Designing a minibinder against a KTSC domain-containing protein

The target is a KTSC domain-containing protein from a marine sediment metagenome.

Target sequence: MAKFVPVVSAAMTAIKFERETGRLVVQFGEDSFYEYDGVSNEVVLDVLFADSIGSAFSALVKRGGFAFRKIPAAQA

Starting binder sequence: MELIKELKKNGKEIFEKLLEFANKNPEDLDEEEKEILVYYSKKLGDKDPEELLLKFKAASKNESALQFLEQQFEEFAEEEVEELLQ

Folding the sequences together gives this model.
């Protein structure tokens, strides 16, 4: 259902967002994946529309208080 | 059969229609086009239909946002079909 959307950023390669659960998966580089819980669609759009996607991700998601963990690519 | 009911089953077509609406003067939308705008504004949680148009207008310059929105409208269409099959 949800698919990775590529992004233009120094560190981030792509994101995948599951709207019904609020699950945000972020790819860094080729094989690093992090999963964030309970992210709203509005936050994801704010990140994507930002001048710097990486800076917006850091401010709004990484420092946004969401539970997160590193996951293997098979779980992404 | 109502055009809106059949359109709701095709997420890519809805997405393309909303892009077209963003290029129109809002005063030039007919009643059916306004119904489409209101329906999807609510699905996305926008406060009013004008916010949805502004998102599509801004997204036209932003490939990642376009792909993300298109995917969401494809998901809305899948939900519509799933509800019919239950």
């Amino acid at each position: 259902m949800a698919k990775f959307v590529p992004v233009v950023s120094a560190a981030m390669t792509a994101i995948k967002f599951e709207r019904e659960t609020g699950r945000l998966v972020v790819q860094f580089g080729e094989d690093s994946f992090y999963e964030y819980d309970g992210v709203s669609n509005e936050v994801v759009l704010d990140v994507l529309f930002a001048d710097s996607i990486g800076s917006a991700f850091s401010a709004l998601v990484k420092r946004g208080g969401f539970a997160f963990r590193k996951i293997p690519a098979a779980q992404a | 059969m109502e055009l809106i009911k059949e359109l709701k089953k095709n997420g890519k077509e809805i997405f393309e229609k909303l892009l077209e609406f963003a290029n129109k003067n809002p005063e030039d939308l007919d009643e059916e086009e306004k119904e489409i705008l209101v329906y999807y504004s609510k699905k996305l949680g926008d406060k009013d239909p004008e916010e949805l148009l502004l998102k599509f207008k801004a997204a036209s310059k932003n490939e990642s946002a376009l792909q993300f929105l298109e995917q969401q409208f494809e998901e809305f269409a899948e939900e519509e079909v799933e509800e019919l099959l239950q």

All structures and binding effects described here are predicted by computation, and none has been measured.

Q: With the starting design as the baseline, might the D46I/K55Y candidate be expected to bind the target more poorly?

A: No; it should bind better, and it becomes the baseline. The binder's loop residue D46 has no lasting contact, whereas isoleucine rests against target L45. In helix 4, tyrosine keeps the lysine's contact with L45, adds target F49 and hydrogen bonds to target D46. The backbone of binder L44 also gains a bond to target N41. Covering more hydrophobic surface probably helps, though neither mutation is tested alone.

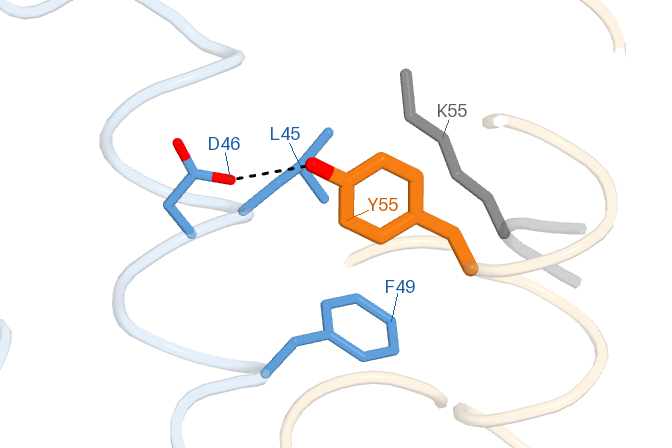
K55Y with target L45, D46 and F49, showing the old side chain in gray, the new one in orange and target residues in blue. Each close-up shows one of several predicted models, with close polar atoms joined by dashes; the text counts only contacts that most of the models share.

Q: If the S64I/Q72N candidate were made, would it lose grip on the target?

A: Yes, its predicted grip loosens greatly, so the baseline stays. Both positions lie in helix 5. Isoleucine touches target V7 and V8 but cannot make serine's hydrogen bond to the backbone of target P6. The shorter asparagine loses glutamine's bond to target N41. Either mutation, or both, could be responsible.

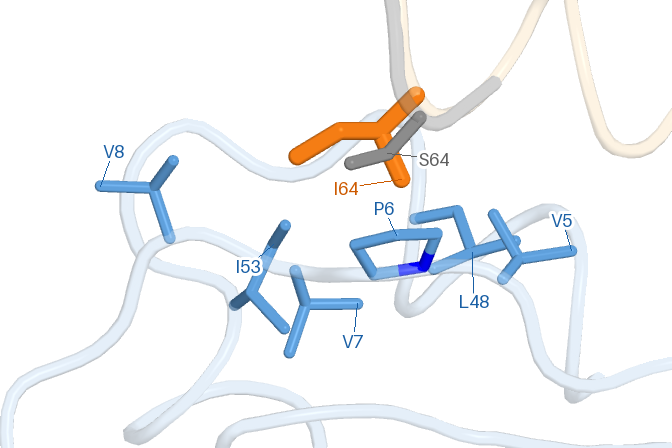
S64I beside target P6, V7 and V8.

Q: What does A65G do to binding?

A: It enhances predicted binding and is carried forward. Alanine in helix 5 sits against target F49, while glycine only grazes L48 and F49. Elsewhere, binder N62 now meets target F49, and binder F68 reaches target V5. Removing the methyl group may let these neighbors settle closer.

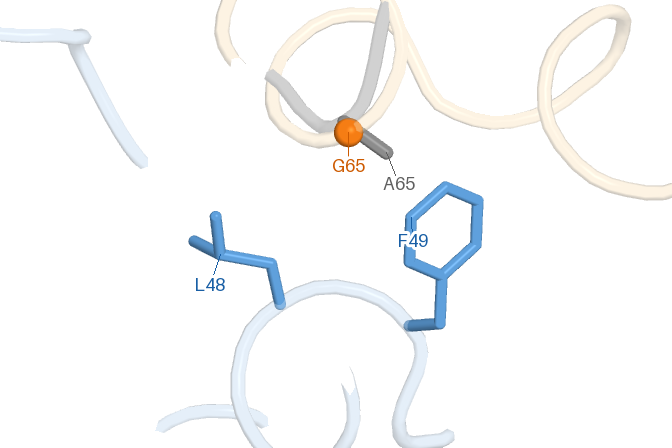
A65G beside target L48 and F49.

Q: Might G45R/Q71D be expected to weaken binding?

A: Yes, poorer binding is expected, and the candidate is dropped. Loop position 45 hardly reaches target E42 with either residue. In helix 5, Q71 lies against target A2 and K3 and hydrogen bonds to the K3 backbone. Aspartate, shorter and lacking an amide donor, loses those interactions, a plausible source of the decline.

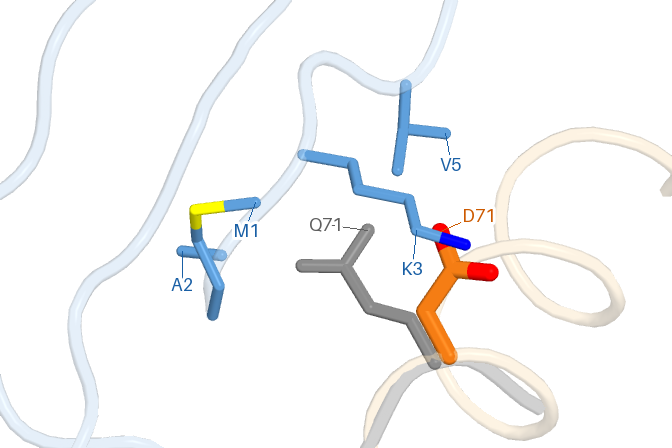
Q71D with target A2, K3 and V5.

Q: Would a binder carrying G65I/F68Y lose grip?

A: Yes, its modelled grip loosens, and neither mutation is kept. Isoleucine contacts target L48 and F49, while tyrosine, also in helix 5, retains phenylalanine's contacts and adds a hydrogen bond to target N41. However, binder A59 and N62 lose target F49, and binder S64 loses target V7. The added bulk may push these neighbors away.

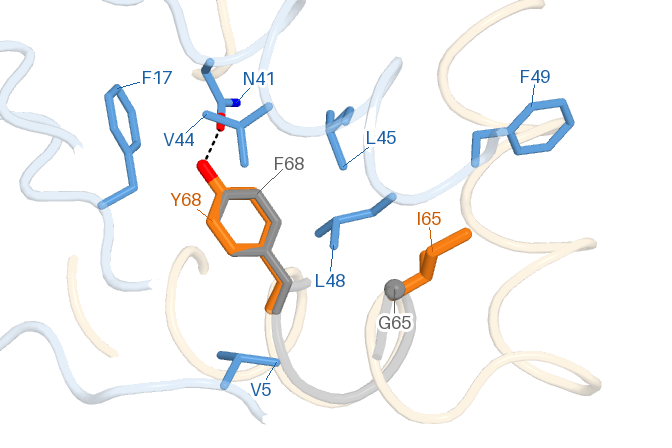
G65I/F68Y with target N41, L45, L48 and F49.

Q: How does Q72L/E79A affect binding?

A: It impairs predicted binding, so the baseline holds. Leucine touches target N41 but cannot hydrogen bond to it as glutamine does. Farther along helix 5, alanine gives up the salt bridge to target R19. These losses appear to outweigh any relief from removing a negative charge near target E20.

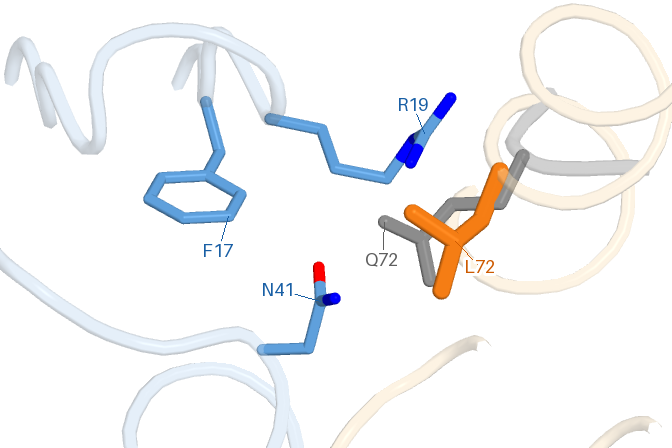
Q72L with target F17, R19 and N41.

Q: Might S64A be expected to give poorer binding?

A: No; predicted binding is similar, and serine stays. Alanine keeps the contact with target V7 but loses the hydrogen bond to the P6 backbone. That bond therefore seems dispensable, and its loss alone is unlikely to explain S64I/Q72N.

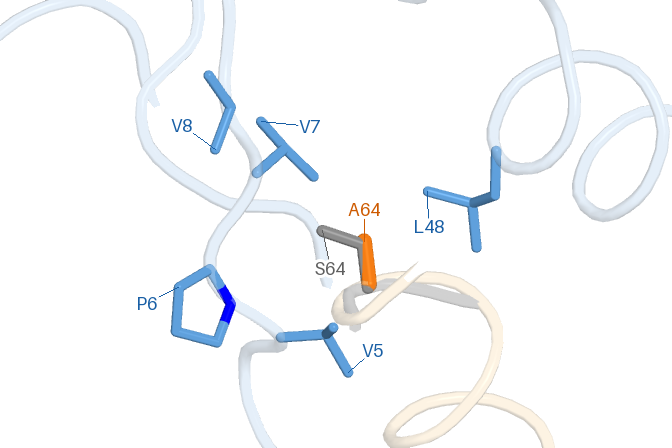
S64A near target P6 and V7.

Q: If S64R were made, would the binder lose grip?

A: Yes, its grip is predicted to loosen, and the mutation is set aside. Arginine keeps target V7, reaches L48 and I53, and trades the P6 bond for bonds to the backbone of target L48 and A50. These added contacts do not explain the decline, though confining a long, charged side chain among hydrophobic residues may be costly.

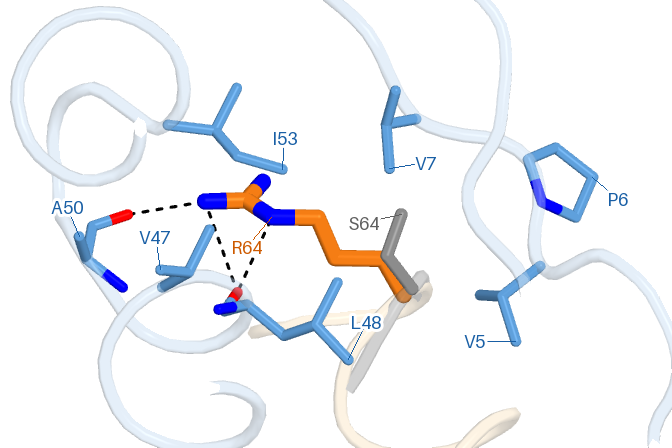
S64R with target P6, V7, L48, A50 and I53.

Q: What does Y55G do to binding?

A: It severely impairs predicted binding, so tyrosine stays. Without the ring, the packing against target L45 and F49 and the hydrogen bond to target D46 disappear. Binder A58 and N62 also lose F49, and a new salt bridge from binder E75 to target R19 does not compensate. Tyrosine appears to anchor this patch, and glycine may also destabilize helix 4.

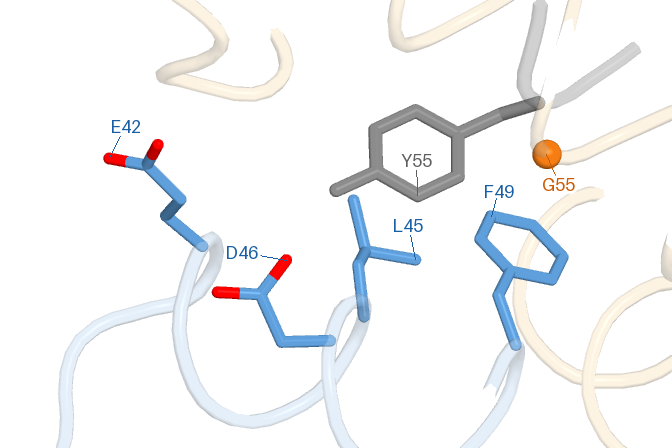
Y55G with target L45, D46 and F49.

Q: Might the E78K candidate bind more poorly?

A: No; binding is expected to be similar, and the baseline is unchanged. This helix 5 glutamate only brushes target M1, and lysine finds no regular partner, so the charge reversal probably falls outside the working interface.

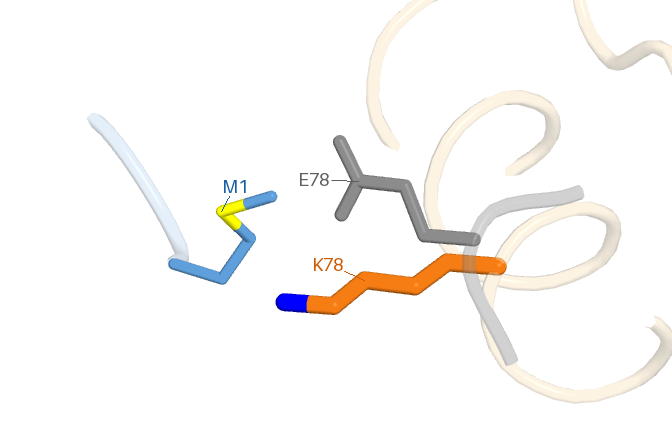
E78K and target M1.

Q: Would E78F cost the binder any grip?

A: No, its computed grip stays about the same, and glutamate remains. Like lysine, phenylalanine forms no persistent target contact. A hydrophobic ring presumably offers little without a surface to cover.

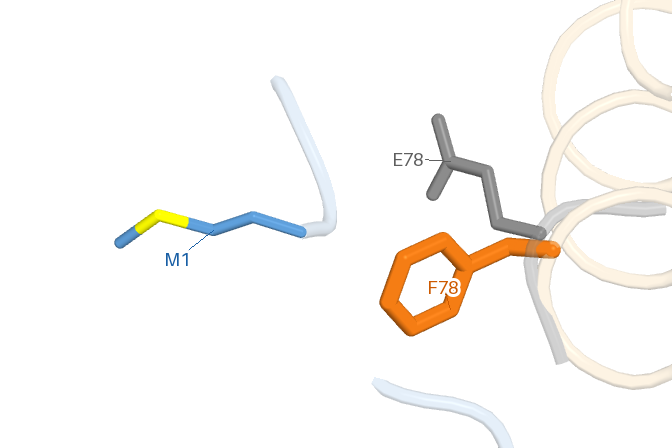
E78F and target M1.

Q: What is the effect of I46F/Y55I on binding?

A: It impairs predicted binding and is discarded. Phenylalanine in the loop keeps target L45 and adds E42. Isoleucine at 55 retains target F49 but loses L45 and the hydrogen bond to target D46. This fits a preference for tyrosine's reach and hydroxyl group, although the loop mutation may contribute.

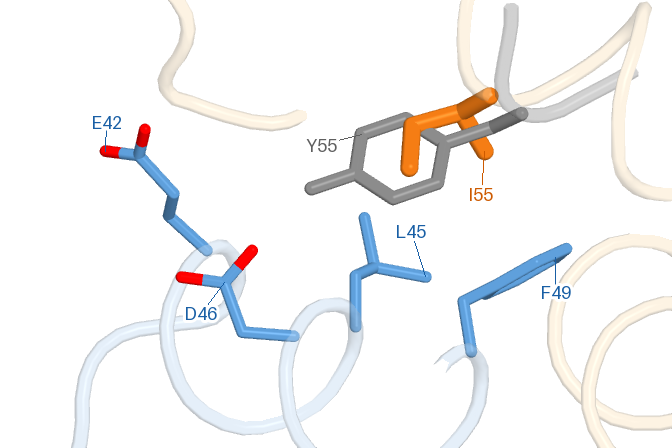
Y55I with target L45, D46 and F49.

Q: Might E51K/L66R be expected to bind the target more poorly?

A: No; it is predicted to bind better, and both mutations enter the baseline. In helix 4, E51 sits near two like charges, target E42 and D46, and lysine forms salt bridges with both. Position 66 in helix 5 goes from no stable contact to a glancing one with target F49. Turning repulsion into attraction is the likelier explanation, but it is not isolated.

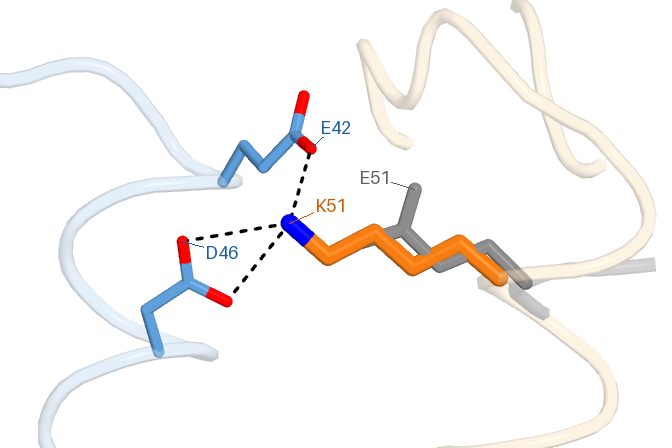
E51K with target E42 and D46.

Q: If Q67A/F68Q were made, would it lose grip?

A: No, its predicted grip is about the same, and the baseline stands. Position 67 in helix 5 only skims the target either way. Binder F68 touches target V5, F17, N41, V44, L45 and L48, of which glutamine keeps only L48. A salt bridge appears between binder E75 and target R19, but the contacts do not clearly explain this tolerance.

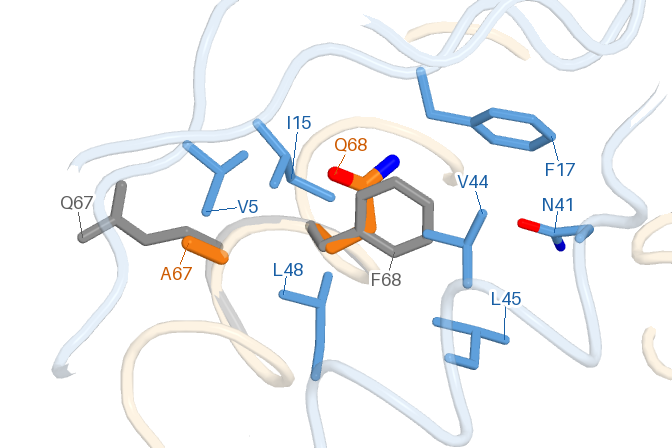
Q67A/F68Q with target V5, F17, V44, L45 and L48.

Q: What does F68Y/F76Y do to binding?

A: It impairs modelled binding, so both phenylalanines stay. Y68 again adds a hydrogen bond to target N41, while Y76, also in helix 5, largely loses the contact with target R19. New backbone bonds from binder K43 and K47 to target R19 and E42 do not rescue it. Burying a hydroxyl at 68 or loosening the contact at 76 could be the cost.

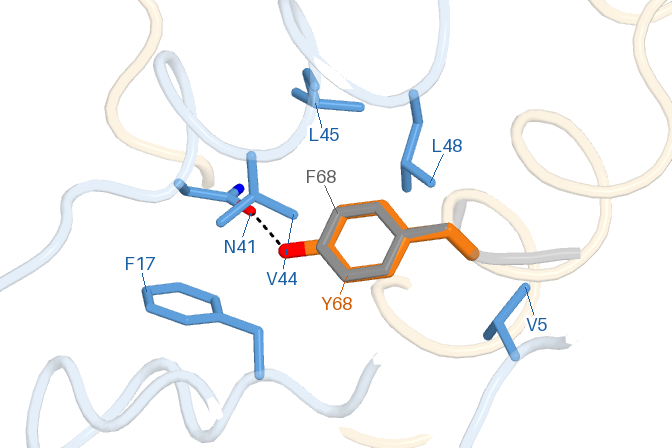
F68Y with target F17, N41, V44 and L45.

Q: Might S64A/E75Q be expected to weaken binding?

A: No; similar binding is expected, and neither mutation is adopted. Alanine again gives up the bond to target P6 while keeping V7. In helix 5, position 75 has only marginal contact with target M1 and A2 as either residue, so its charge seems to matter little.

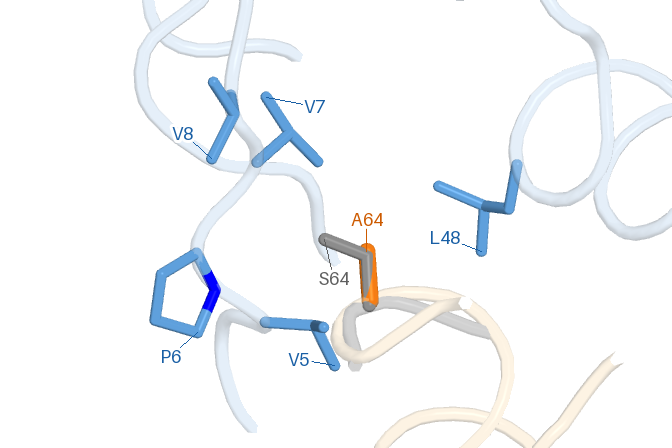
S64A beside target P6, V7 and V8.

Q: Would F68Q alone loosen the binder's grip?

A: No, its predicted grip holds about level, and phenylalanine stays. Of the ring's partners, glutamine keeps only target L45 and L48. Binder Q67 now meets target V5, and the backbone of binder K47 bonds to target E42, which may compensate. A residue with many contacts is not necessarily essential.

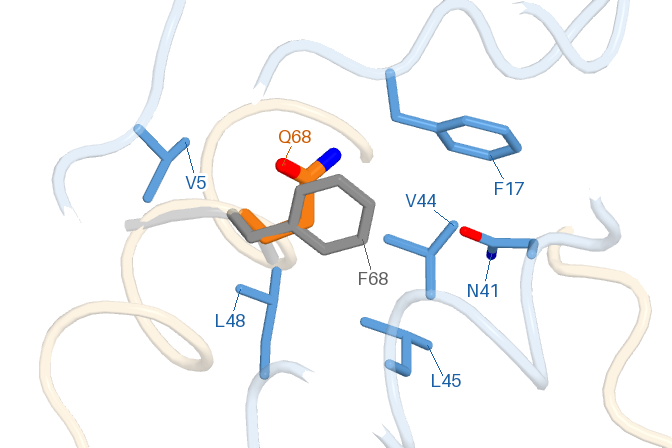
F68Q with target V5, F17, L45 and L48.

Q: How does K51L/Q71N affect binding?

A: It impairs predicted binding and is not kept. Leucine cannot form lysine's salt bridges with target E42 and D46. Asparagine retains an amide but loses the packing against target A2 and K3 and the bond to the K3 backbone, suggesting that glutamine's length matters. The two effects cannot be separated here.

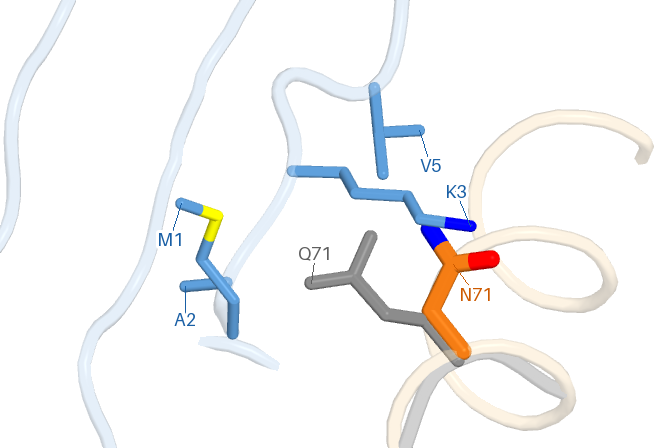
Q71N with target A2, K3 and V5.

Q: Might the L44F/F68L candidate bind more poorly?

A: No; predicted binding is similar, leaving the baseline in place. In helix 3, F44 keeps the backbone bond to target N41 and gains contact with target R19, which binder F76 loses. Leucine at 68 retains target V5, L45 and L48 but loses F17, N41 and V44. Again, the ring at 68 appears replaceable.

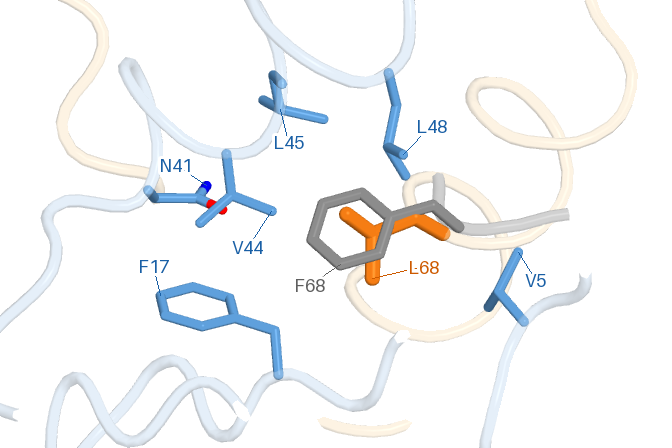
F68L with target V5, F17, L45 and L48.

The best design overall carries D46I/E51K/K55Y/A65G/L66R. It is predicted to bind far better than the starting design, with a confidently modelled interface.

Final binder sequence: MELIKELKKNGKEIFEKLLEFANKNPEDLDEEEKEILVYYSKKLGIKDPEKLLLYFKAASKNESGRQFLEQQFEEFAEEEVEELLQ

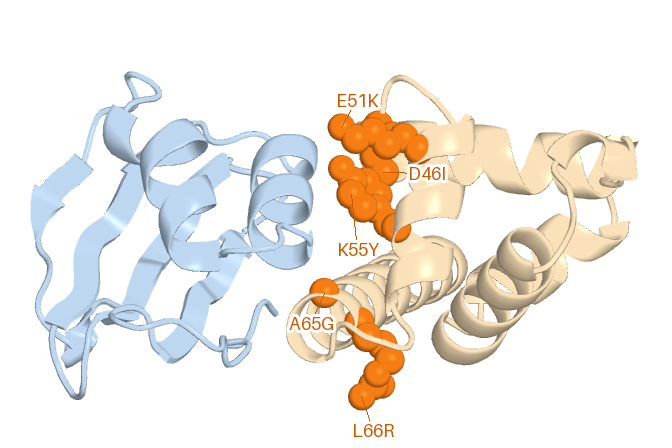
The whole final complex, with the target in pale blue, the binder in pale orange and side chains that differ from the start as orange spheres.

The predictions favor a binder that covers target L45 and F49 and complements the acidic residues beside them. Tyrosine at binder position 55 has the clearest support, providing a ring for that patch and a hydroxyl for target D46. Glycine is favored at 65. With less certainty, since they change alongside other positions, the predictions favor a hydrophobic residue at 46, lysine at 51 facing target E42 and D46, glutamines at 71 and 72 to reach the target's K3 backbone and N41, and F76 and E79 against target R19.

They disfavor removing the tyrosine at 55 or placing a bulky residue at 64, where serine and alanine both serve. Candidates that shorten Q71, replace Q72 or put tyrosine at 68 are also predicted to bind more poorly, always with a second mutation present. Position 68 otherwise tolerates glutamine or leucine, and the mutations tried at the peripheral positions 67, 75 and 78 bring no predicted gain.